# Interface mutations in a nanobody against a CS domain-containing protein

Target, a CS domain-containing protein from Paralvinella palmiformis: MAEGSLSDGRFPPEIVVSDDDPSRGYFTIIMTIPKMRVKSSWKGVKRIIEVENGKQKIDINNESVSVHIQIQDDGKTMTYSYVKKLPEDVIPIKCDFKLKKEQVRLTLRKKENNSWGQHSSHFMKRS

Starting nanobody (VHH): EVQLVESGGGLVQPGGSLRLSCAASGRITSNAQMGWYRQAPGKGRELVAGIFLRDGSTGYADSVKGRFTISRDNAKNTLYLQMNSLRPEDTAVYYCAFVILSEDDEGVYEPDYWGQGTLVTVSS

The two are predicted to dock like this:
């Protein structure tokens, strides 16, 4: 078992990755989180979207990403974890995440504009 | 189509209070936010307080937090801004605004509908 499997939860059942435009330097990871619902909240006067039926912890640093989502559904708690070392550095302040119903999207700004197509299996599997 | 009519502006001394009202009519959807913008002379409009119609939750700009309170009377479709501890820098035209929200978008939005504005002057 991986170190995080005791209480951290399940790997997301569906992962899609995209290296749409290597010359612009972004890599996108989209993961399905079953039964996740979202809501609007305020950060100052800015609308943000966050998990409605649970908790989220999403961290992007230069060498890794982690997504931990805890869902409450029908009295049960489900935890999803996605933790990956990145093949090359990203620039965290230019990275972003967005949530919508049953989906987390990470948009990563690669520090170098190299293709990550060869790393697709790394991102789509638990490892 | 949403129509917005503000009232309640006026001249007030520093430290004073005012309550602005905004009567909303037309097609009011719950997937929306309303808010109060203000525009000081020579400045752009800035959102100072907002409310989501779905759950009534509120957000405030740092410059007014703790002094201004946005609220809504659902039965009358009326939005309020209670402004306390007013300062000369609060002098502005205040606008009621309505934003139709798209699913899952973040940010600060350009409103779909504006009221005519109501002037608040804070001066001794």
């Amino acid at each position: 078992m991986a170190e995080g499997s005791l209480s951290d939860g399940r790997f997301p059942p569906e992962i899609v990755v995209s290296d749409d435009d290597p010359s612009r330097g972004y890599f996108t990871i989209i993961m399905t989180i079953p039964k996740m619902r979202v809501k609007s909240s305020w950060k100052g006067v800015k609308r943000i979207i966050e998990v409605e039926n649970g908790k989220q912890k999403i961290d992007i640093n230069n060498e890794s990403v982690s997504v931990h989502i805890q869902i409450q559904d029908d009295g049960k708690t489900m935890t999803y974890s996605y933790v990956k070392k990145l093949p090359e550095d990203v620039i965290p302040i230019k990275c972003d995440f967005k949530l919508k119903k049953e989906q987390v999207r990470l948009t990563l700004r690669k520090k170098e504009n190299n293709s990550w197509g060869q790393h697709s299996s790394h991102f789509m599997k638990r490892s | 189509e949403v129509q917005l009519v503000e009232s309640g502006g006026g001249l007030v001394q520093p430290g004073g209070s005012l309550r602005l009202s905004c009567a909303a009519s037309g097609r009011i959807t719950s997937n929306a936010q309303m808010g109060w913008y203000r525009q000081a002379p020579g400045k752009g409009r800035e959102l100072v307080a907002g409310i989501f119609l779905r759950d009534g939750s509120t957000g405030y700009a740092d410059s007014v937090k703790g002094r201004f309170t946005i609220s809504r009377d659902n039965a009358k479709n009326t939005l309020y801004l209670q402004m306390n501890s007013l300062r000369p820098e609060d002098t502005a035209v205040y606008y009621c605004a309505f934003v139709i929200l798209s699913e899952d978008d973040e940010g600060v939005y350009e409103p779909d509908y504006w009221g005519q504005g109501t002037l608040v002057t804070v001066s001794s």

The site centres on target S40 to I49, where strand segments flank a loop containing G44 and V45. In the starting design, CDR2 of the binder lies against target S40, S41, W42 and R47, the framework meets the loop, and CDR3 runs along target V45 to I49. Numbering is sequential along each chain and follows no antibody scheme.

All structures and outcomes come from computational prediction, and none has been tested experimentally. Each round mutates the parent sequence, meaning the best design so far, and is ranked against it. Only a variant that ranks better is carried forward.

## Round 1. S102G

S102G, in CDR3, ranks worse than the parent sequence. Serine and glycine both form a backbone hydrogen bond to target R47, and binder Q33 gains contact with target W42, so the contacts do not explain the decline. Glycine may leave the loop too flexible.

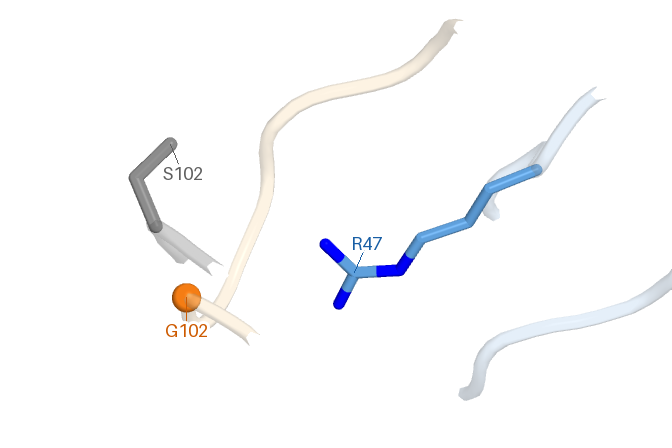
Binder mutation S102G beside target R47, with the old side chain in gray, the new one in orange and target residues in blue. Only one of the repeated predictions is pictured each time, with dashes for its possible hydrogen bonds; the text counts only contacts that most of the models share.

## Round 2. G50V+D105W

Pairing G50V in CDR2 with D105W in CDR3 gives a design that ranks far worse. Binder G50 only grazes target W42, whereas valine presses against W42 and V45. Tryptophan loses the backbone hydrogen bond from binder D105 to target R47 and merely brushes R47 and I49. Binder S57 gains a hydrogen bond to target W42, but binder F52 loses its packing against target S40, S41 and W42. Added bulk may disturb the fit, though neither mutation can be blamed alone.

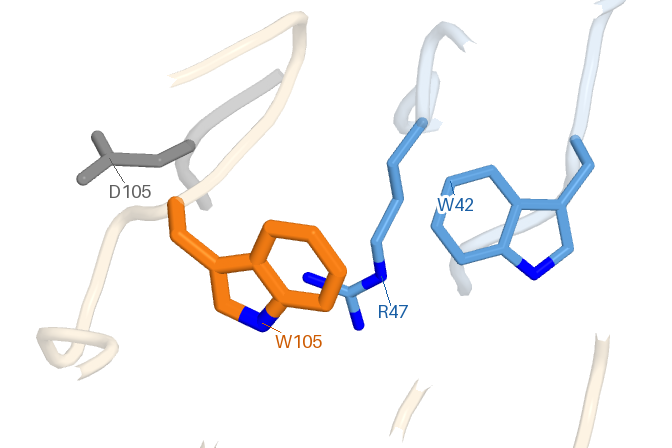
Binder mutation D105W with target W42 and R47.

## Round 3. D104L

With D104L in CDR3, the design ranks worse. Aspartate makes marginal contact with target K100, and leucine is equally loose beside target V38, S40 and I49. Binder Q33 and S57 gain contacts with target W42, while binder F52 comes away from target S40, S41 and W42. The loss of this aromatic packing may outweigh the gains.

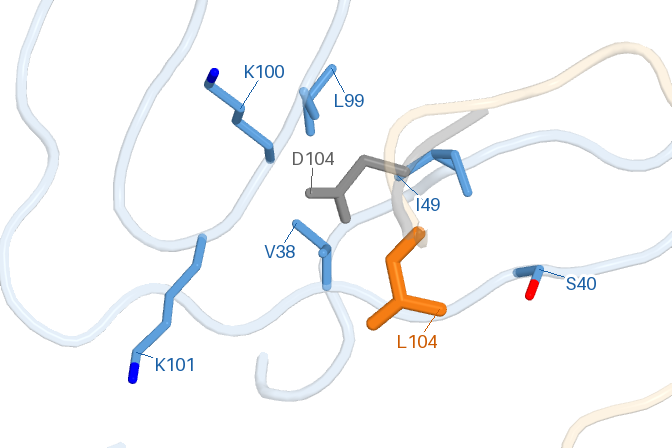
Binder mutation D104L with target residues including V38, S40, I49 and K100.

## Round 4. G59N

The CDR2 mutation G59N ranks far worse. Binder G59 sits lightly against target W42, G44 and V45, next to the backbone hydrogen bond between binder Y60 and target G44. The variant cannot be placed reliably on the target, so its contacts are unknown. Such a close backbone approach plausibly leaves no room for asparagine.

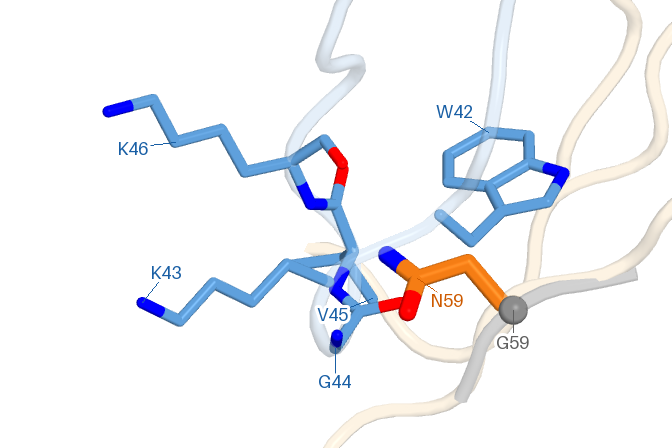
Binder mutation G59N laid onto the parent pose, beside target W42 through K46.

## Round 5. D105Y+G107S

The CDR3 pair D105Y+G107S ranks worse. In the parent sequence, both positions form backbone hydrogen bonds with target R47. These disappear, leaving tyrosine just within reach of target L99 and K100 and serine skimming R47. Binder S102 also loses its bond to R47, and binder E106 lets go of target I48 and I49, although binder S57 gains a hydrogen bond to target W42. The pair appears to shift CDR3 off the target strand, with each mutation's share unresolved.

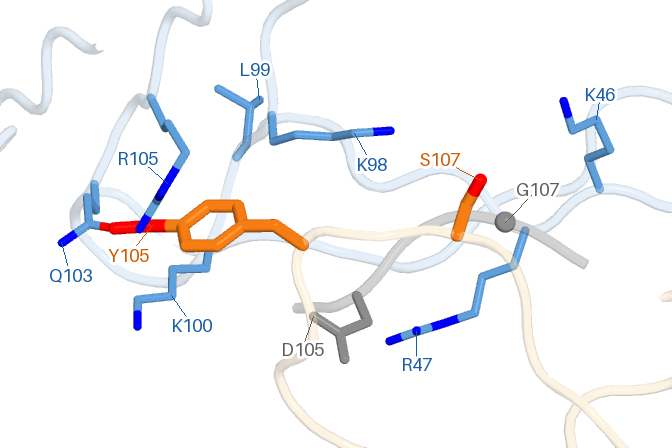
Binder mutations D105Y+G107S near target R47, L99 and K100, with the old binder laid onto the new pose.

## Round 6. G59R

G59R, in CDR2, ranks far worse than the parent sequence. Arginine replaces the glycine bordering target W42, G44 and V45, and no dependable binding mode emerges. A long cationic side chain fares like the neutral asparagine, which suggests a problem of space more than charge.

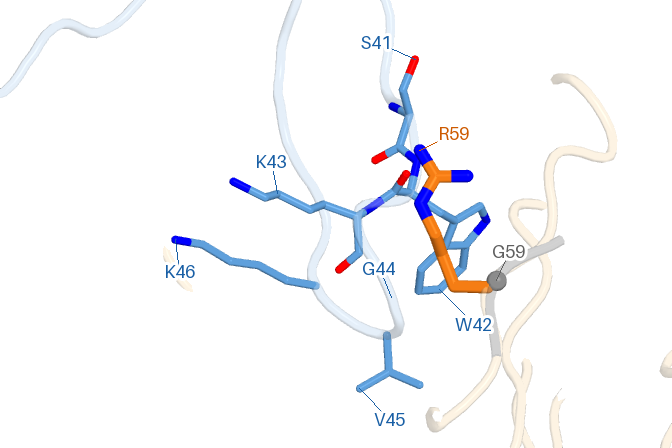
Binder mutation G59R superimposed on the parent pose, with target S41 through K46.

## Round 7. D55L

D55L, in CDR2, ranks better and enters the parent sequence. Aspartate scarcely reaches target S40, whereas leucine rests against target K39 and E52. Binder Q33 and L47 also gain packing with target W42, and binder R54 forms a hydrogen bond to the backbone of target V38. Leucine probably suits the aliphatic stems of the lysine and glutamate, and it removes a negative charge from the vicinity of E52.

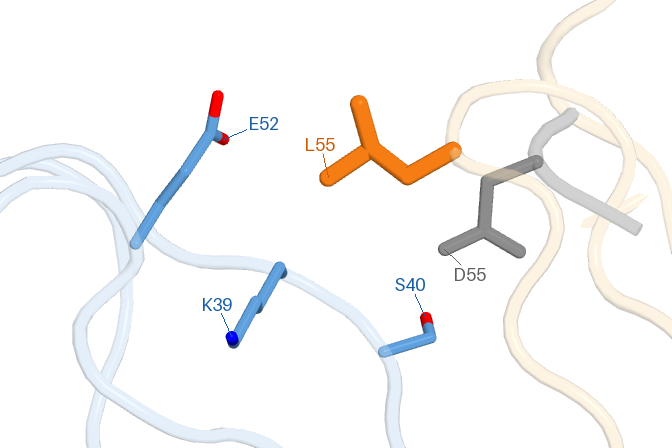
Binder mutation D55L with target K39, S40 and E52.

## Round 8. L101E

Introducing L101E into CDR3 makes the design rank worse. Leucine lies against target R47, but glutamate finds no stable partner on the target, and binder Y109 loses its hydrogen bond to R47. Despite the opposite charges, no salt bridge forms, so nonpolar contact with the arginine seems more useful at this position.

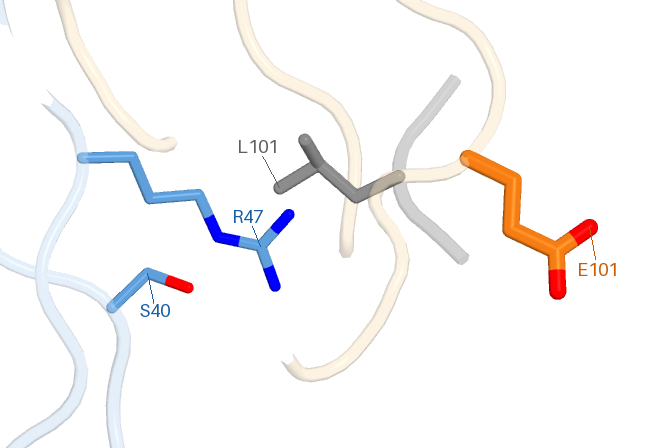
Binder mutation L101E with target S40 and R47.

## Round 9. Y109L

The CDR3 mutation Y109L ranks better and is kept alongside D55L. Tyrosine both packs and hydrogen bonds with target R47, while leucine retains only the packing. Elsewhere, binder E103 gains packing and a salt bridge with target K100 as binder D104 loses its packing there, and binder V108 settles against target V45. The smaller side chain may let CDR3 adjust in a way that repays the lost hydrogen bond.

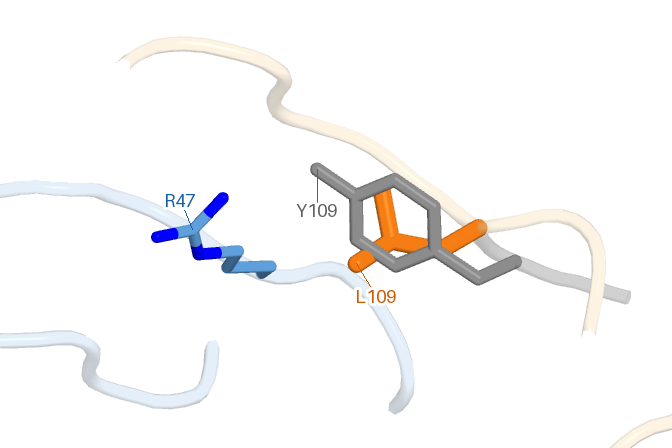
Binder mutation Y109L beside target R47.

## Round 10. G59A

With G59A in CDR2, the design ranks far worse. Glycine makes glancing contact with target W42 and G44, and the alanine variant has no trustworthy placement. Since even a methyl group is poorly tolerated, this position probably needs either the minimal size of glycine or its unusual backbone freedom.

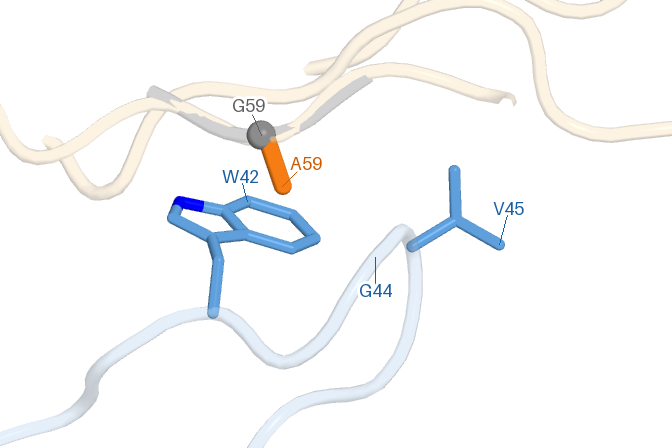
Binder mutation G59A laid onto the parent pose, with target W42, G44 and V45.

## Round 11. E106D

E106D, in CDR3, leaves the ranking essentially unchanged and is not kept. Glutamate lies along target I48 and I49 and hydrogen bonds to the I49 backbone. The shorter aspartate instead forms a salt bridge with target K98. The bridge from binder E103 to target K100 is lost, as is the packing of binder V108 with target V45, and the gain and losses apparently cancel.

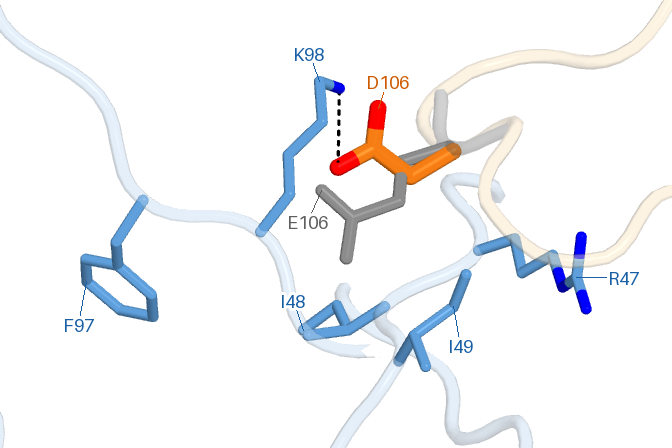
Binder mutation E106D with target R47, I48, I49, F97 and K98.

## Round 12. G50K

G50K, in CDR2, ranks far worse. The parent glycine sits at the edge of target W42, and with lysine the arrangement of the complex becomes uncertain. Crowding near the tryptophan is a likely cause. It would also fit the valine variant of round 2, although that design carries a second mutation.

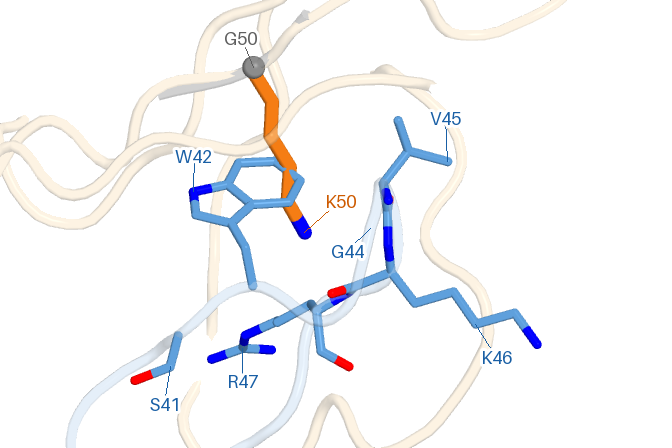
Binder mutation G50K superimposed on the parent pose, near target W42, G44 and V45.

## Round 13. S102Q

The CDR3 variant S102Q ranks about level with the parent sequence, so serine stays. Glutamine preserves the backbone hydrogen bond to target R47, while binder E103 loses its salt bridge with target K100 at no evident net cost. A contact made through the backbone may allow varied side chains here, even though glycine is disfavored.

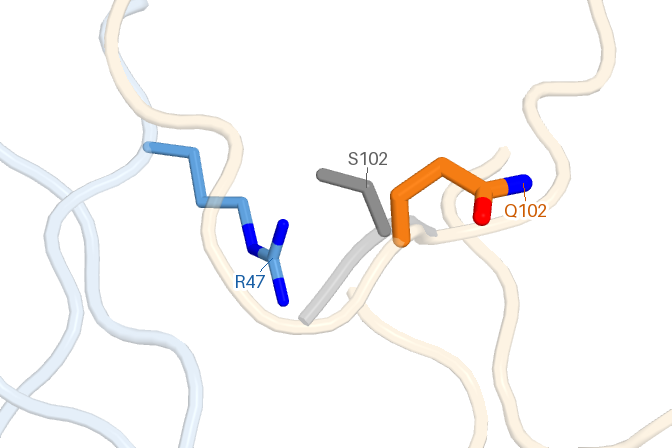
Binder mutation S102Q beside target R47.

## Round 14. L55R

L55R, in CDR2, ranks worse. Arginine exchanges the leucine's packing against target K39 for a salt bridge with target E52. Neighbouring binder R54, which by now has its own bridge to E52, loses both that and its hydrogen bond to the target V38 backbone. Binder L47 also parts from target W42. The adjacent arginines may compete for the same acidic partner.

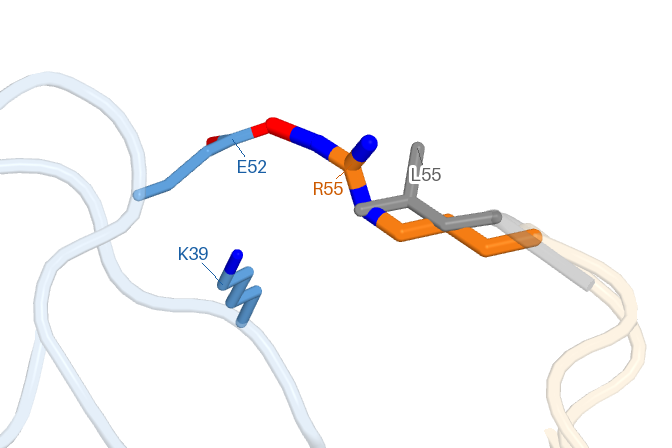
Binder mutation L55R with target K39 and E52.

## Round 15. R54G

Removing a CDR2 side chain through R54G gives a design that ranks worse. Arginine bonds to the target V38 backbone and pairs with target E52, whereas glycine makes no lasting contact. Binder L55 moves from target K39 to S40, and binder L47 loses its packing with target W42. As in round 14, the decline accompanies loss of the R54 contacts, suggesting that they anchor this edge of the interface.

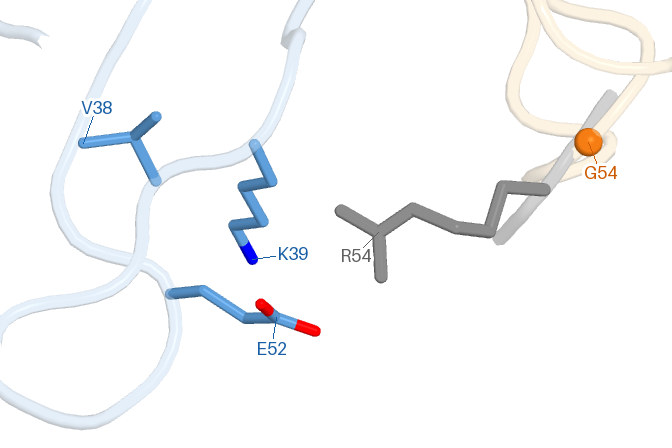
Binder mutation R54G with target V38, K39 and E52.

## Round 16. S102R+D104L

The CDR3 pair S102R+D104L ranks better, and both mutations are carried forward. Arginine keeps the serine's backbone hydrogen bond to target R47. Binder D104 only brushes target R47, I49 and K98, whereas leucine forms a backbone hydrogen bond to target K98 and lies against K98 and K100, presumably along their aliphatic stems.

The new contacts belong to binder L104, yet D104L alone ranks worse in round 3. The difference could come from S102R or from the intervening D55L and Y109L, so the improvement can be assigned only to the pair in this background.

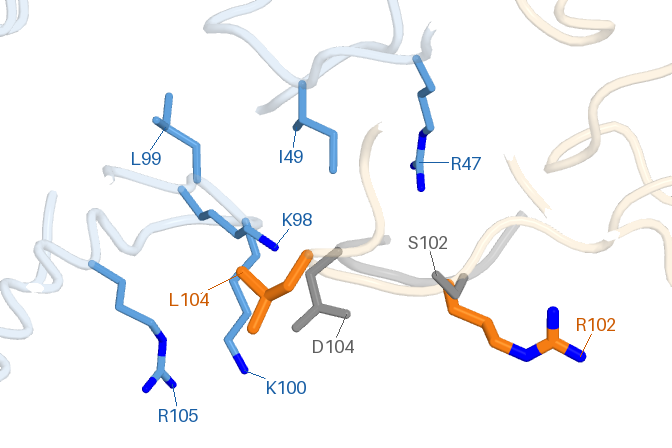
Binder mutations S102R+D104L with target residues including R47, I49, K98 and K100.

## Round 17. S57G+G59D

Together, the CDR2 mutations S57G+G59D rank far worse. In the parent sequence, binder S57 has a backbone hydrogen bond to target W42, and binder G59 lightly borders target W42 and G44. The variant's placement is too uncertain to assign contacts. The other substitutions at position 59 make G59D a plausible cause, but S57G is never tested separately.

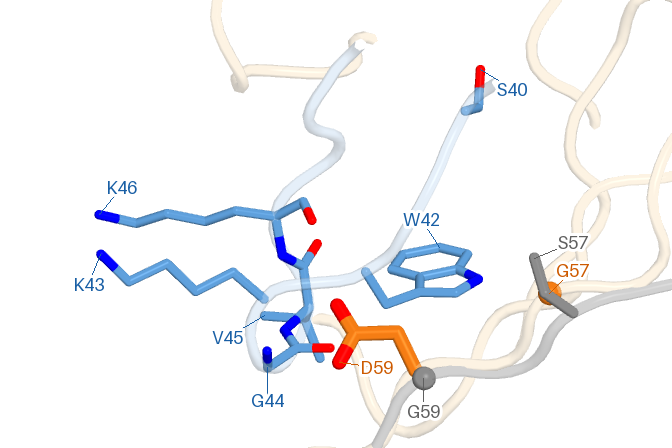
Binder mutations S57G+G59D laid onto the parent pose, near target S40, W42, G44 and V45.

## Final design and target preferences

The best design carries D55L+S102R+D104L+Y109L. It ranks far better than the starting nanobody, and its interface is predicted with confidence.

Final nanobody: EVQLVESGGGLVQPGGSLRLSCAASGRITSNAQMGWYRQAPGKGRELVAGIFLRLGSTGYADSVKGRFTISRDNAKNTLYLQMNSLRPEDTAVYYCAFVILRELDEGVLEPDYWGQGTLVTVSS

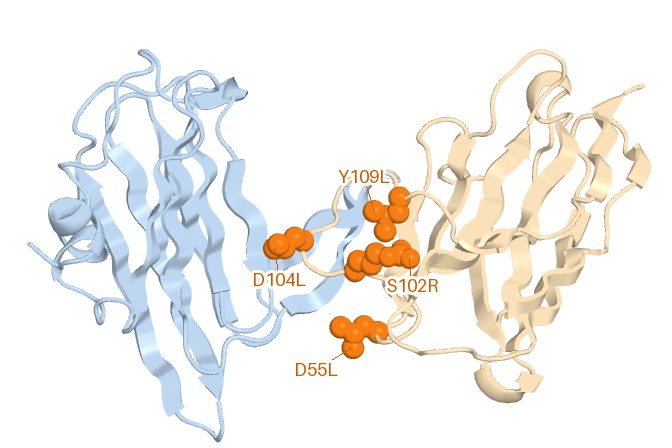
The whole final complex, with the target in pale blue, the binder in pale orange and side chains that differ from the start as orange spheres.

The predictions favor a binder organized around target W42 and R47. Binder Q33, L47 and the aromatic F52 lie against the tryptophan, and binder S57 adds a backbone hydrogen bond. Nearby, glycine is preferred at binder positions 50 and 59. Every variant with a side chain at either ranks far worse, with the firmer evidence at 59, where even alanine is disfavored.

Target R47 is held by nonpolar contacts from binder F52, L101 and L109 and by backbone hydrogen bonds involving binder positions 102, 105 and 107. Leucine is favored over glutamate at 101 and over tyrosine at 109. Binder D105 and G107 are best retained, although they are changed only in double mutants. Position 102 accommodates serine, glutamine or, alongside L104, arginine, but glycine is best avoided. Either acidic residue serves at 106.

At the edges, the predictions favor leucine against target lysines: binder L55 at K39 and, in the final background, binder L104 at K98 and K100. Charge pairing has a place where binder R54 meets target E52 and binder E103 meets target K100. A new salt bridge that displaces existing contacts, however, brings no predicted gain in binding.